Client: Here is the target, the bromodomain of BAZ1A (UniProt Q9NRL2): GGVHELSAFEQLVVELVRHDDSWPFLKLVSKIQVPDYYDIIKKPIALNIIREKVNKCEYKLASEFIDDIELMFSNCFEYNPRNTSEAKAGTRLQAFFHIQAQKL

Here is the starting antibody Fv, numbered sequentially along each chain: VH: QVQLQESGPGLVKPSQTLSLTCTVSGGSIDYGYTWHWIRQHPGKGLEWIGSIYYSGRTDYNPSLKSLVTISADTSKNQFSLKLSSVTAADTAVYYCARGPYTSDHYYMDVWGQGTTVTVSS VL: DIQMTQSPSSVSASVGDRVTITCKASQSISYYVAWYQQKPGKAPEPLIYSASYLYSGVPSRFSGSGSGTDFTLTISSLQPEDFATYYCQQANSFPLTFGQGTKLEIK

Predicted structure:
């Protein structure tokens, strides 16, 4: 929606990026470093892409923004076993996101 | 907002296959959520039947595993339940529901309206 | 399977009362409990996740607490719209299981 909603999306993305557990989510996973990732994950997304979409006003509804962030976490949990550093970081960041998203 | 709506026959005969469909609007089933079927028996409360992930993976209640199939049709934005060899014990209100995909815990943040299924001769 | 036992099965109360509903798990589930409100003829509505966090739009008179095996839902000042059946749900492991429900009625 409006200017206030776009500002809220930007604030939330900034909070996610600043969080200590953001490191697996800042940029898309490297195909060179993780060759099978894109065979398993069909809709890759990362915080830098979500932030760019906010800046370009590509989200028309809060639900679209929330869906992209949830997709980001779901890709992490689908690809990474639950005992990995990535999955544990995702769990903590997702919990933080769920609290922050109540402000939207 | 995302909305879920169950559809299917309200009356099914014993030994037949119960087939229900959940139509999702206001969101996409192949985005990163988990989709659930839950039923509510008269006098027995709520029972989780199973789930399908955005990726197509499934988890089923072990008590029903050999009888239940959950599937998705992303082109119609629907997911479906099939329960074979039904008996009167399968009479219930059937709900579809959504929840976030998490690493190790699941809860339902959106529910459909429910559809009553009666299994009767 | 993890059994969830709610108490009381029913409670009769007046508008303005404080109401407490408890839910006990048959084994530790950490804080992975959700609470739902269901009105007659309607689907369950989510109230609380992770034992104590309210979903958006849920009135602040609702609160949840607990960890391990013992969990509590509290309504601090009962309103007419709160008369419903309440369910807890463990989210810790499959199969997901629910308490049998607590019916909250007008006195």
């Amino acid at each position: 929606g409006g200017v206030h909603e776009l500002s809220a999306f930007e604030q939330l993305v900034v909070e996610l990026v600043r969080h200590d557990d953001s490191w697996p989510f800042l940029k898309l996973v490297s195909k060179i470093q993780v060759p099978d990732y894109y065979d398993i994950i069909k809709k890759p997304i990362a915080l830098n892409i979500i932030r760019e979409k906010v800046n370009k006003c590509e989200y028309k509804l809060a639900s679209e923004f929330i869906d992209d962030i949830e997709l980001m976490f779901s890709n992490c949990f689908e690809y990474n076993p639950r005992n990995t550093s990535e999955a544990k970081a995702g769990t903590r960041l997702q919990a933080f996101f769920h609290i922050q998203a109540q402000k939207l | 907002q995302v909305q879920l709506q169950e559809s299917g026959p309200g009356l099914v005969k014993p030994s037949q296959t119960l087939s229900l469909t959940c139509t999702v609007s206001g969101g996409s089933i192949d985005y990163g959520y988990t989709w659930h079927w839950i039923r509510q028996h008269p006098g027995k409360g709520l029972e989780w039947i199973g789930s399908i992930y955005y990726s197509g993976r499934t988890d089923y209640n072990p008590s029903l595993k050999s009888l239940v199939t959950i599937s998705a049709d992303t082109s119609k934005n629907q997911f479906s339940l099939k329960l074979s060899s039904v008996t009167a014990a399968d009479t219930a209100v059937y709900y579809c529901a959504r929840g976030p995909y998490t690493s190790d815990h699941y809860y339902m943040d959106v529910w459909g309206q429910g559809t009553t299924v009666t299994v009767s001769s | 399977d993890i059994q969830m036992t709610q108490s009381p099965s029913s409670v009769s109360a007046s508008v303005g009362d404080r109401v407490t509903i408890t839910c006990k798990a048959s084994q530790s589930i950490s804080y992975y409990v959700a609470w739902y409100q269901q009105k007659p003829g309607k689907a369950p509505e989510p109230l609380i996740y992770s034992a104590s966090y309210l979903y958006s739009g849920v009135p602040s008179r609702f609160s949840g607490s607990g960890s391990g095996t013992d969990f509590t839902l509290t309504i601090s000042s009962l309103q007419p719209e709160d008369f419903a059946t309440y369910y807890c749900q463990q989210a810790n492991s499959f199969p997901l299981t629910f308490g049998q429900g607590t019916k909250l009625e007008i006195k």

Where do they meet?

Consultant: Every structure and outcome here is computed, not measured in an assay. Heavy-chain D30 forms a salt bridge with target K43, while heavy-chain Y31, Y33, Y54 and Y101 lie along the target helix from D67 to E78. Heavy-chain R57 pairs with target E78, and the light chain reaches target I99 and Q102.

Client: Calling the best design so far the parent, what does heavy-chain S28N + D59E with light-chain Y31S do?

Consultant: Predicted affinity is about the same, so the parent stays. Heavy-chain S28 only grazes target K43, and asparagine finds no lasting partner. The other two positions make no stable contact before or after.

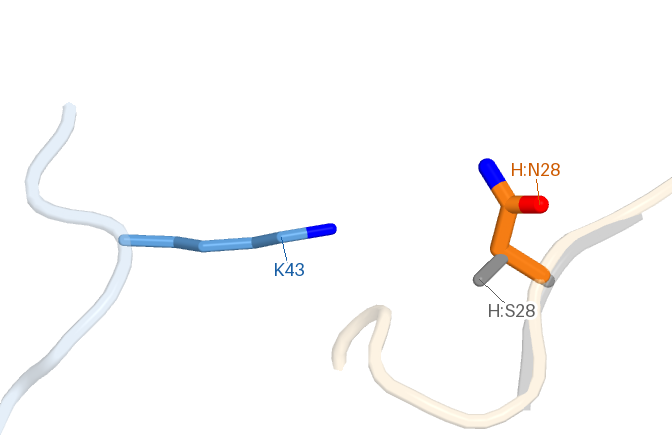
Heavy-chain S28N near target K43, with the old side chain gray, the new one orange and target residues blue. Each close-up shows one of several predicted models, with close polar atoms joined by dashes; the description keeps to bonds found in a majority of the models.

Client: And heavy-chain D59S with light-chain Y31S?

Consultant: This variant is predicted to bind much like the parent and is set aside. It removes a charge and an aromatic ring, but neither engages the target, nor do the serines.

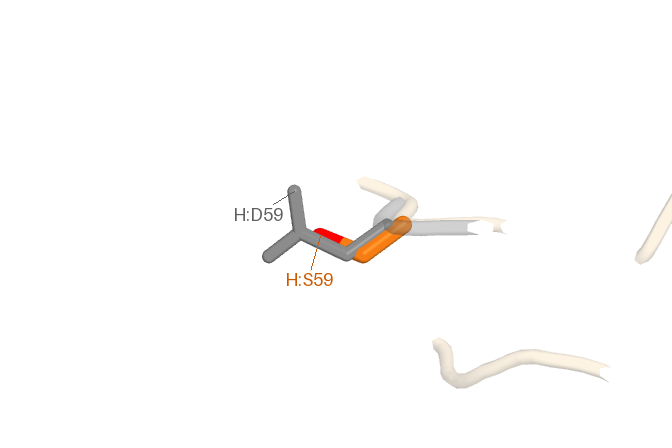
Heavy-chain D59S, with no target residue close enough to draw.

Client: What about heavy-chain G32Q + R57K + S103L?

Consultant: Predicted affinity falls sharply. In the parent's heavy chain, the G32 backbone hydrogen-bonds to target S74, R57 pairs with target E78, and S103 rests against target F77 while bonding to T91. The variant cannot be placed reliably, so its contacts are unknown. Glutamine or leucine may crowd the site, but no single change can be blamed.

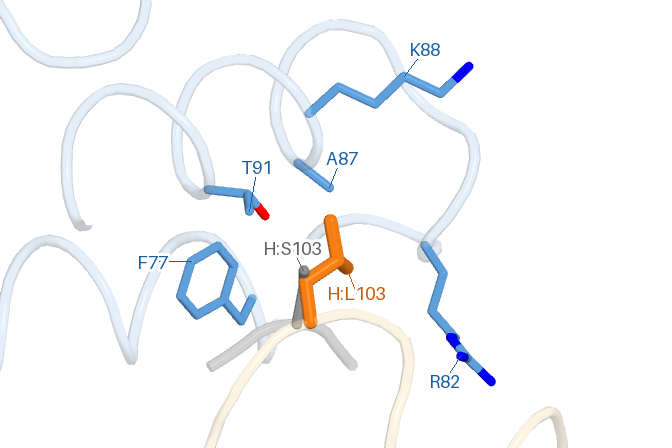
Heavy-chain S103L with target F77, R82, A87, K88 and T91.

Client: How does heavy-chain D59E with light-chain Y31S + N92D fare?

Consultant: The modelled interface holds level, and the parent is kept. None of these residues, old or new, has a steady hold on the target, so the added negative charge apparently goes unused.

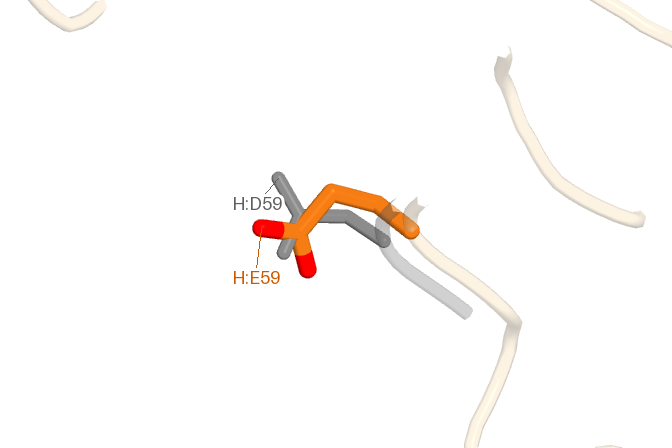
Heavy-chain D59E, with no target residue in drawing range.

Client: And light-chain Y31S + V33L?

Consultant: Predicted binding hardly moves, so neither change is adopted. Both lie in the first light-chain binding loop and make no consistent target contact with either side chain.

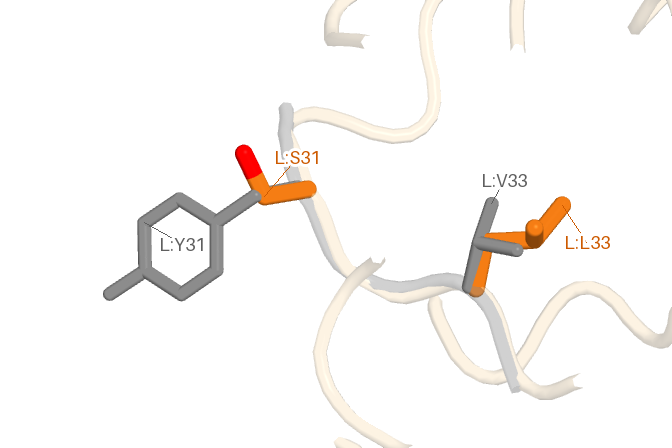
Light-chain Y31S + V33L, with no target residue near enough to show.

Client: What happens with heavy-chain D59E + S103G + H105N and light-chain Y31D?

Consultant: The modelled interface improves slightly, and this becomes the parent. Of the four positions, only heavy-chain 103, in CDR-H3, touches the target. Glycine gives up serine's contacts with target F77 and T91 and bonds to R82 through its backbone.

Elsewhere, heavy-chain T102 settles against target Q94, and heavy-chain Y107 and light-chain Y49 gain hydrogen bonds to target H98, while light-chain L54 loses its bond to target Q102. Glycine's flexibility may let the loop resettle, but the four changes cannot be separated.

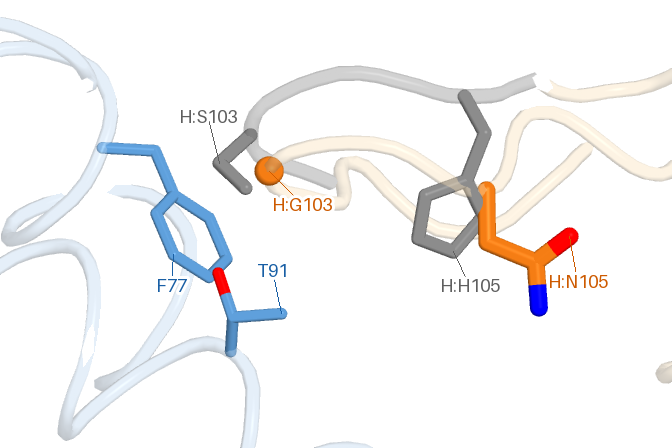
Heavy-chain S103G + H105N with target F77 and T91.

Client: What does heavy-chain R57K do alone?

Consultant: Predicted affinity is essentially unchanged, and arginine stays. Lysine keeps this CDR-H2 salt bridge and also packs against target E78, suggesting that either positive side chain serves. That makes it an unlikely sole cause of the earlier sharp fall.

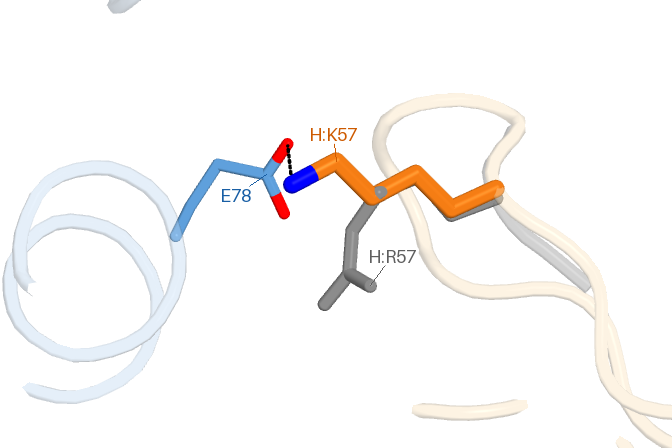
Heavy-chain R57K beside target E78.

Client: How about heavy-chain G103T with light-chain S50Y?

Consultant: This variant is predicted to bind more tightly and becomes the parent. Threonine keeps the backbone bond to target R82 and recovers the F77 packing and T91 hydrogen bond. Its methyl and hydroxyl plausibly suit these neighbouring aromatic and polar residues.

In CDR-L2, light-chain Y50 lies against target A95 and H98, where serine had no stable contact. Light-chain Y53 and L54 pick up contacts with target Q102, though heavy-chain G32 loses its bond to target S74. Either change, or both, could supply the gain.

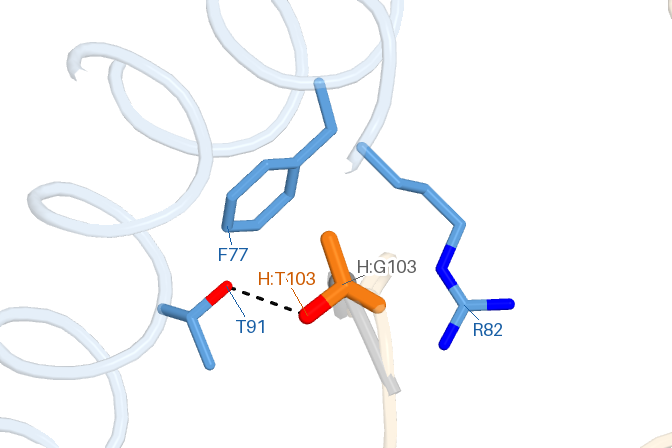
Heavy-chain G103T with target F77, R82 and T91.

Client: And light-chain D31S?

Consultant: Predicted binding stays level, so the parent keeps aspartate. Neither residue engages the target. Contacts shuffle elsewhere, including around target A95 and Q102, with no net benefit.

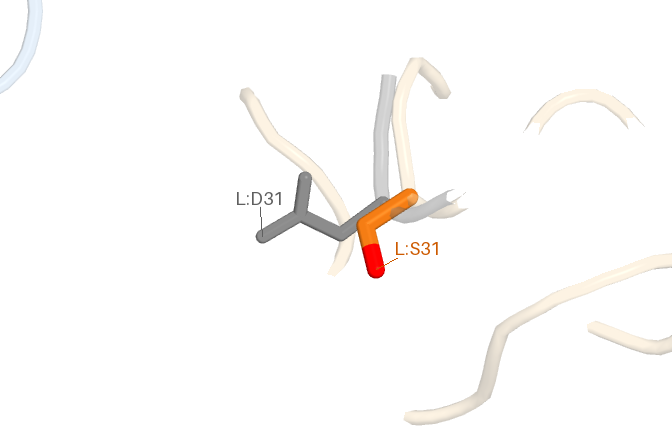
Light-chain D31S, with no target residue close enough to draw.

Client: What comes of heavy-chain D30W + D104M?

Consultant: The modelled interface deteriorates badly. In the parent, heavy-chain D30 pairs with target K43, whereas heavy-chain D104 only brushes target T91. The variant has no dependable pose. Losing the salt bridge is a plausible cause, though this pair cannot establish it.

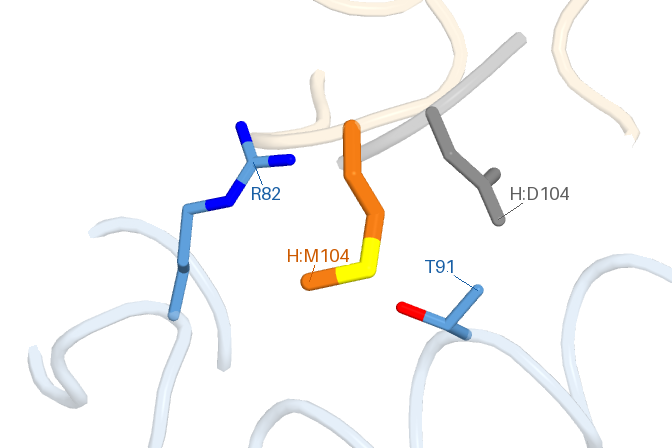
Heavy-chain D104M with target R82 and T91.

Client: What about light-chain Y32H?

Consultant: Predicted affinity rises slightly, and the change is carried forward. Neither tyrosine nor histidine at this CDR-L1 position steadily touches the target, so the contacts do not explain the gain.

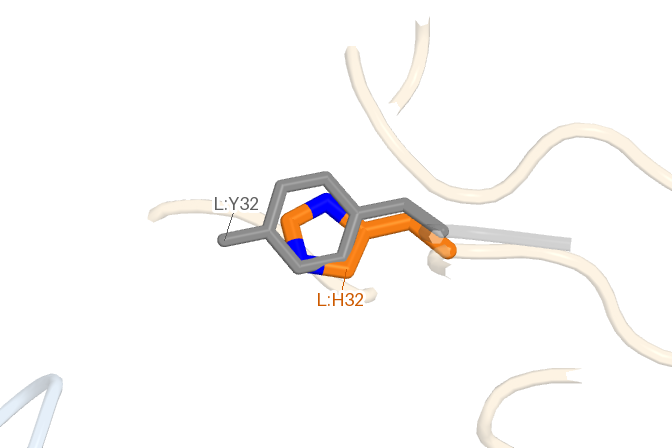
Light-chain Y32H, with no target residue in drawing range.

Client: And heavy-chain Y31N + Y101S?

Consultant: It is predicted to bind more weakly and is dropped. Heavy-chain Y31 spans target K43, D67 and L71, while asparagine reaches only D67. Heavy-chain Y101 covers target S74, F77 and E78 and hydrogen-bonds to E78, while serine retains just the S74 contact and a backbone bond to target Q94. Heavy-chain Y54 also loses contacts. Small polar residues probably cannot cover the helix as the rings do, though each change's share is unknown.

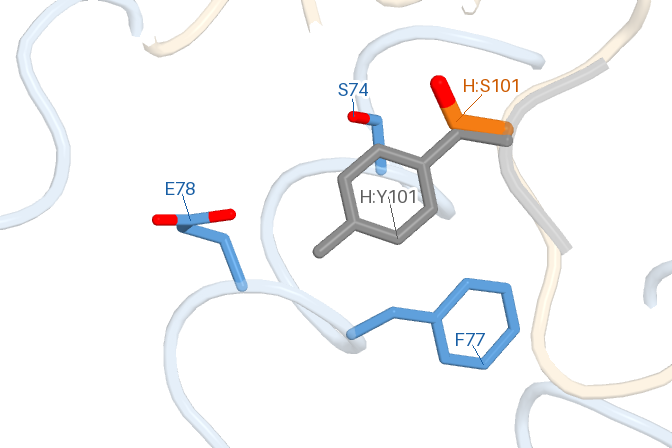
Heavy-chain Y101S with target S74, F77 and E78.

Client: What does heavy-chain D30W do alone?

Consultant: Predicted affinity falls steeply, so the parent stands. A bulky, neutral ring replaces the CDR-H1 aspartate that pairs with target K43, and no trustworthy pose emerges. This change is enough by itself, perhaps through lost charge, added bulk or both.

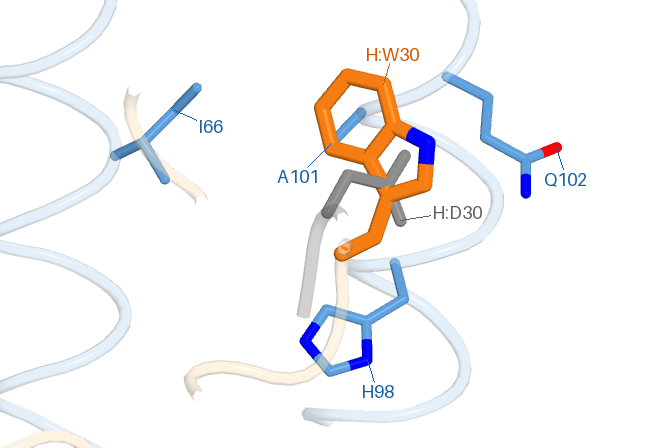
Heavy-chain D30W, with the old binder laid onto the new pose and target I66, H98, A101 and Q102 drawn.

Client: How does heavy-chain G27H with light-chain D31S + Y50S fare?

Consultant: It is predicted to bind about as tightly as the parent, which is retained. Light-chain S50 gives up tyrosine's contacts with target A95 and H98, and light-chain 31 stays out of contact. Heavy-chain H27 adds packing and a hydrogen bond to target D67, which glycine lacked. The gain may offset the loss, or the tyrosine may contribute little.

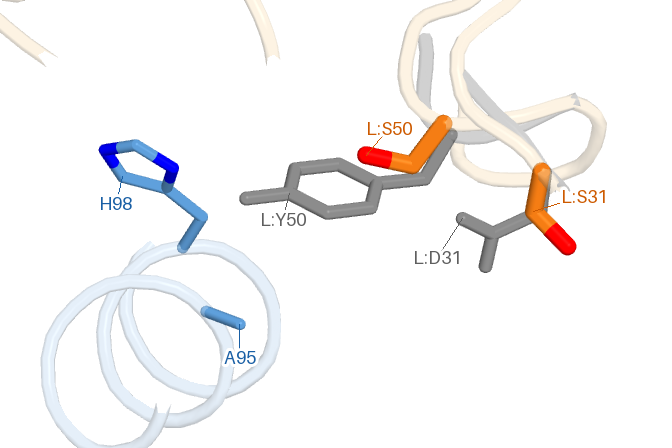
Light-chain Y50S + D31S with target A95 and H98.

Client: Which design comes out best overall?

Consultant: The one carrying heavy-chain D59E + S103T + H105N and light-chain Y31D + Y32H + S50Y. It is predicted to bind far more tightly than the start, with a confidently modelled interface: VH: QVQLQESGPGLVKPSQTLSLTCTVSGGSIDYGYTWHWIRQHPGKGLEWIGSIYYSGRTEYNPSLKSLVTISADTSKNQFSLKLSSVTAADTAVYYCARGPYTTDNYYMDVWGQGTTVTVSS VL: DIQMTQSPSSVSASVGDRVTITCKASQSISDHVAWYQQKPGKAPEPLIYYASYLYSGVPSRFSGSGSGTDFTLTISSLQPEDFATYYCQQANSFPLTFGQGTKLEIK

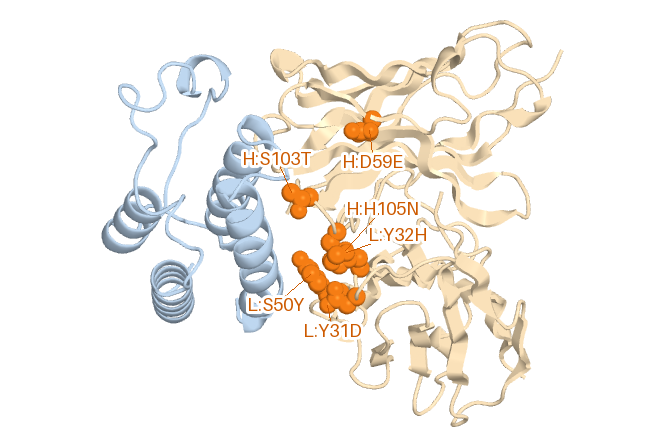
The final complex, with the target pale blue, the binder pale orange and side chains that differ from the start as orange spheres.

Client: So what does this target want from a binder?

Consultant: On the heavy chain, the predictions favor aspartate at 30 facing target K43, arginine or lysine at 57 facing target E78, and tyrosines along the helix at 31 and 101. The tyrosines at 33 and 54 also carry contacts but are never varied. At 103, a small hydroxyl-bearing residue such as threonine appears to suit target F77 and T91.

On the light chain, tyrosines at 49, 50 and 53 cover the target from A95 to Q102, although the one at 50 may be dispensable. Histidine at 32 is slightly favored, for no evident reason.

The predictions argue against tryptophan at heavy-chain 30, against shrinking heavy-chain 31 and 101 together and, less certainly, against larger residues at heavy-chain 32 and 103 together. Further changes at heavy-chain 59 or light-chain 31, both out of contact, appear to offer little.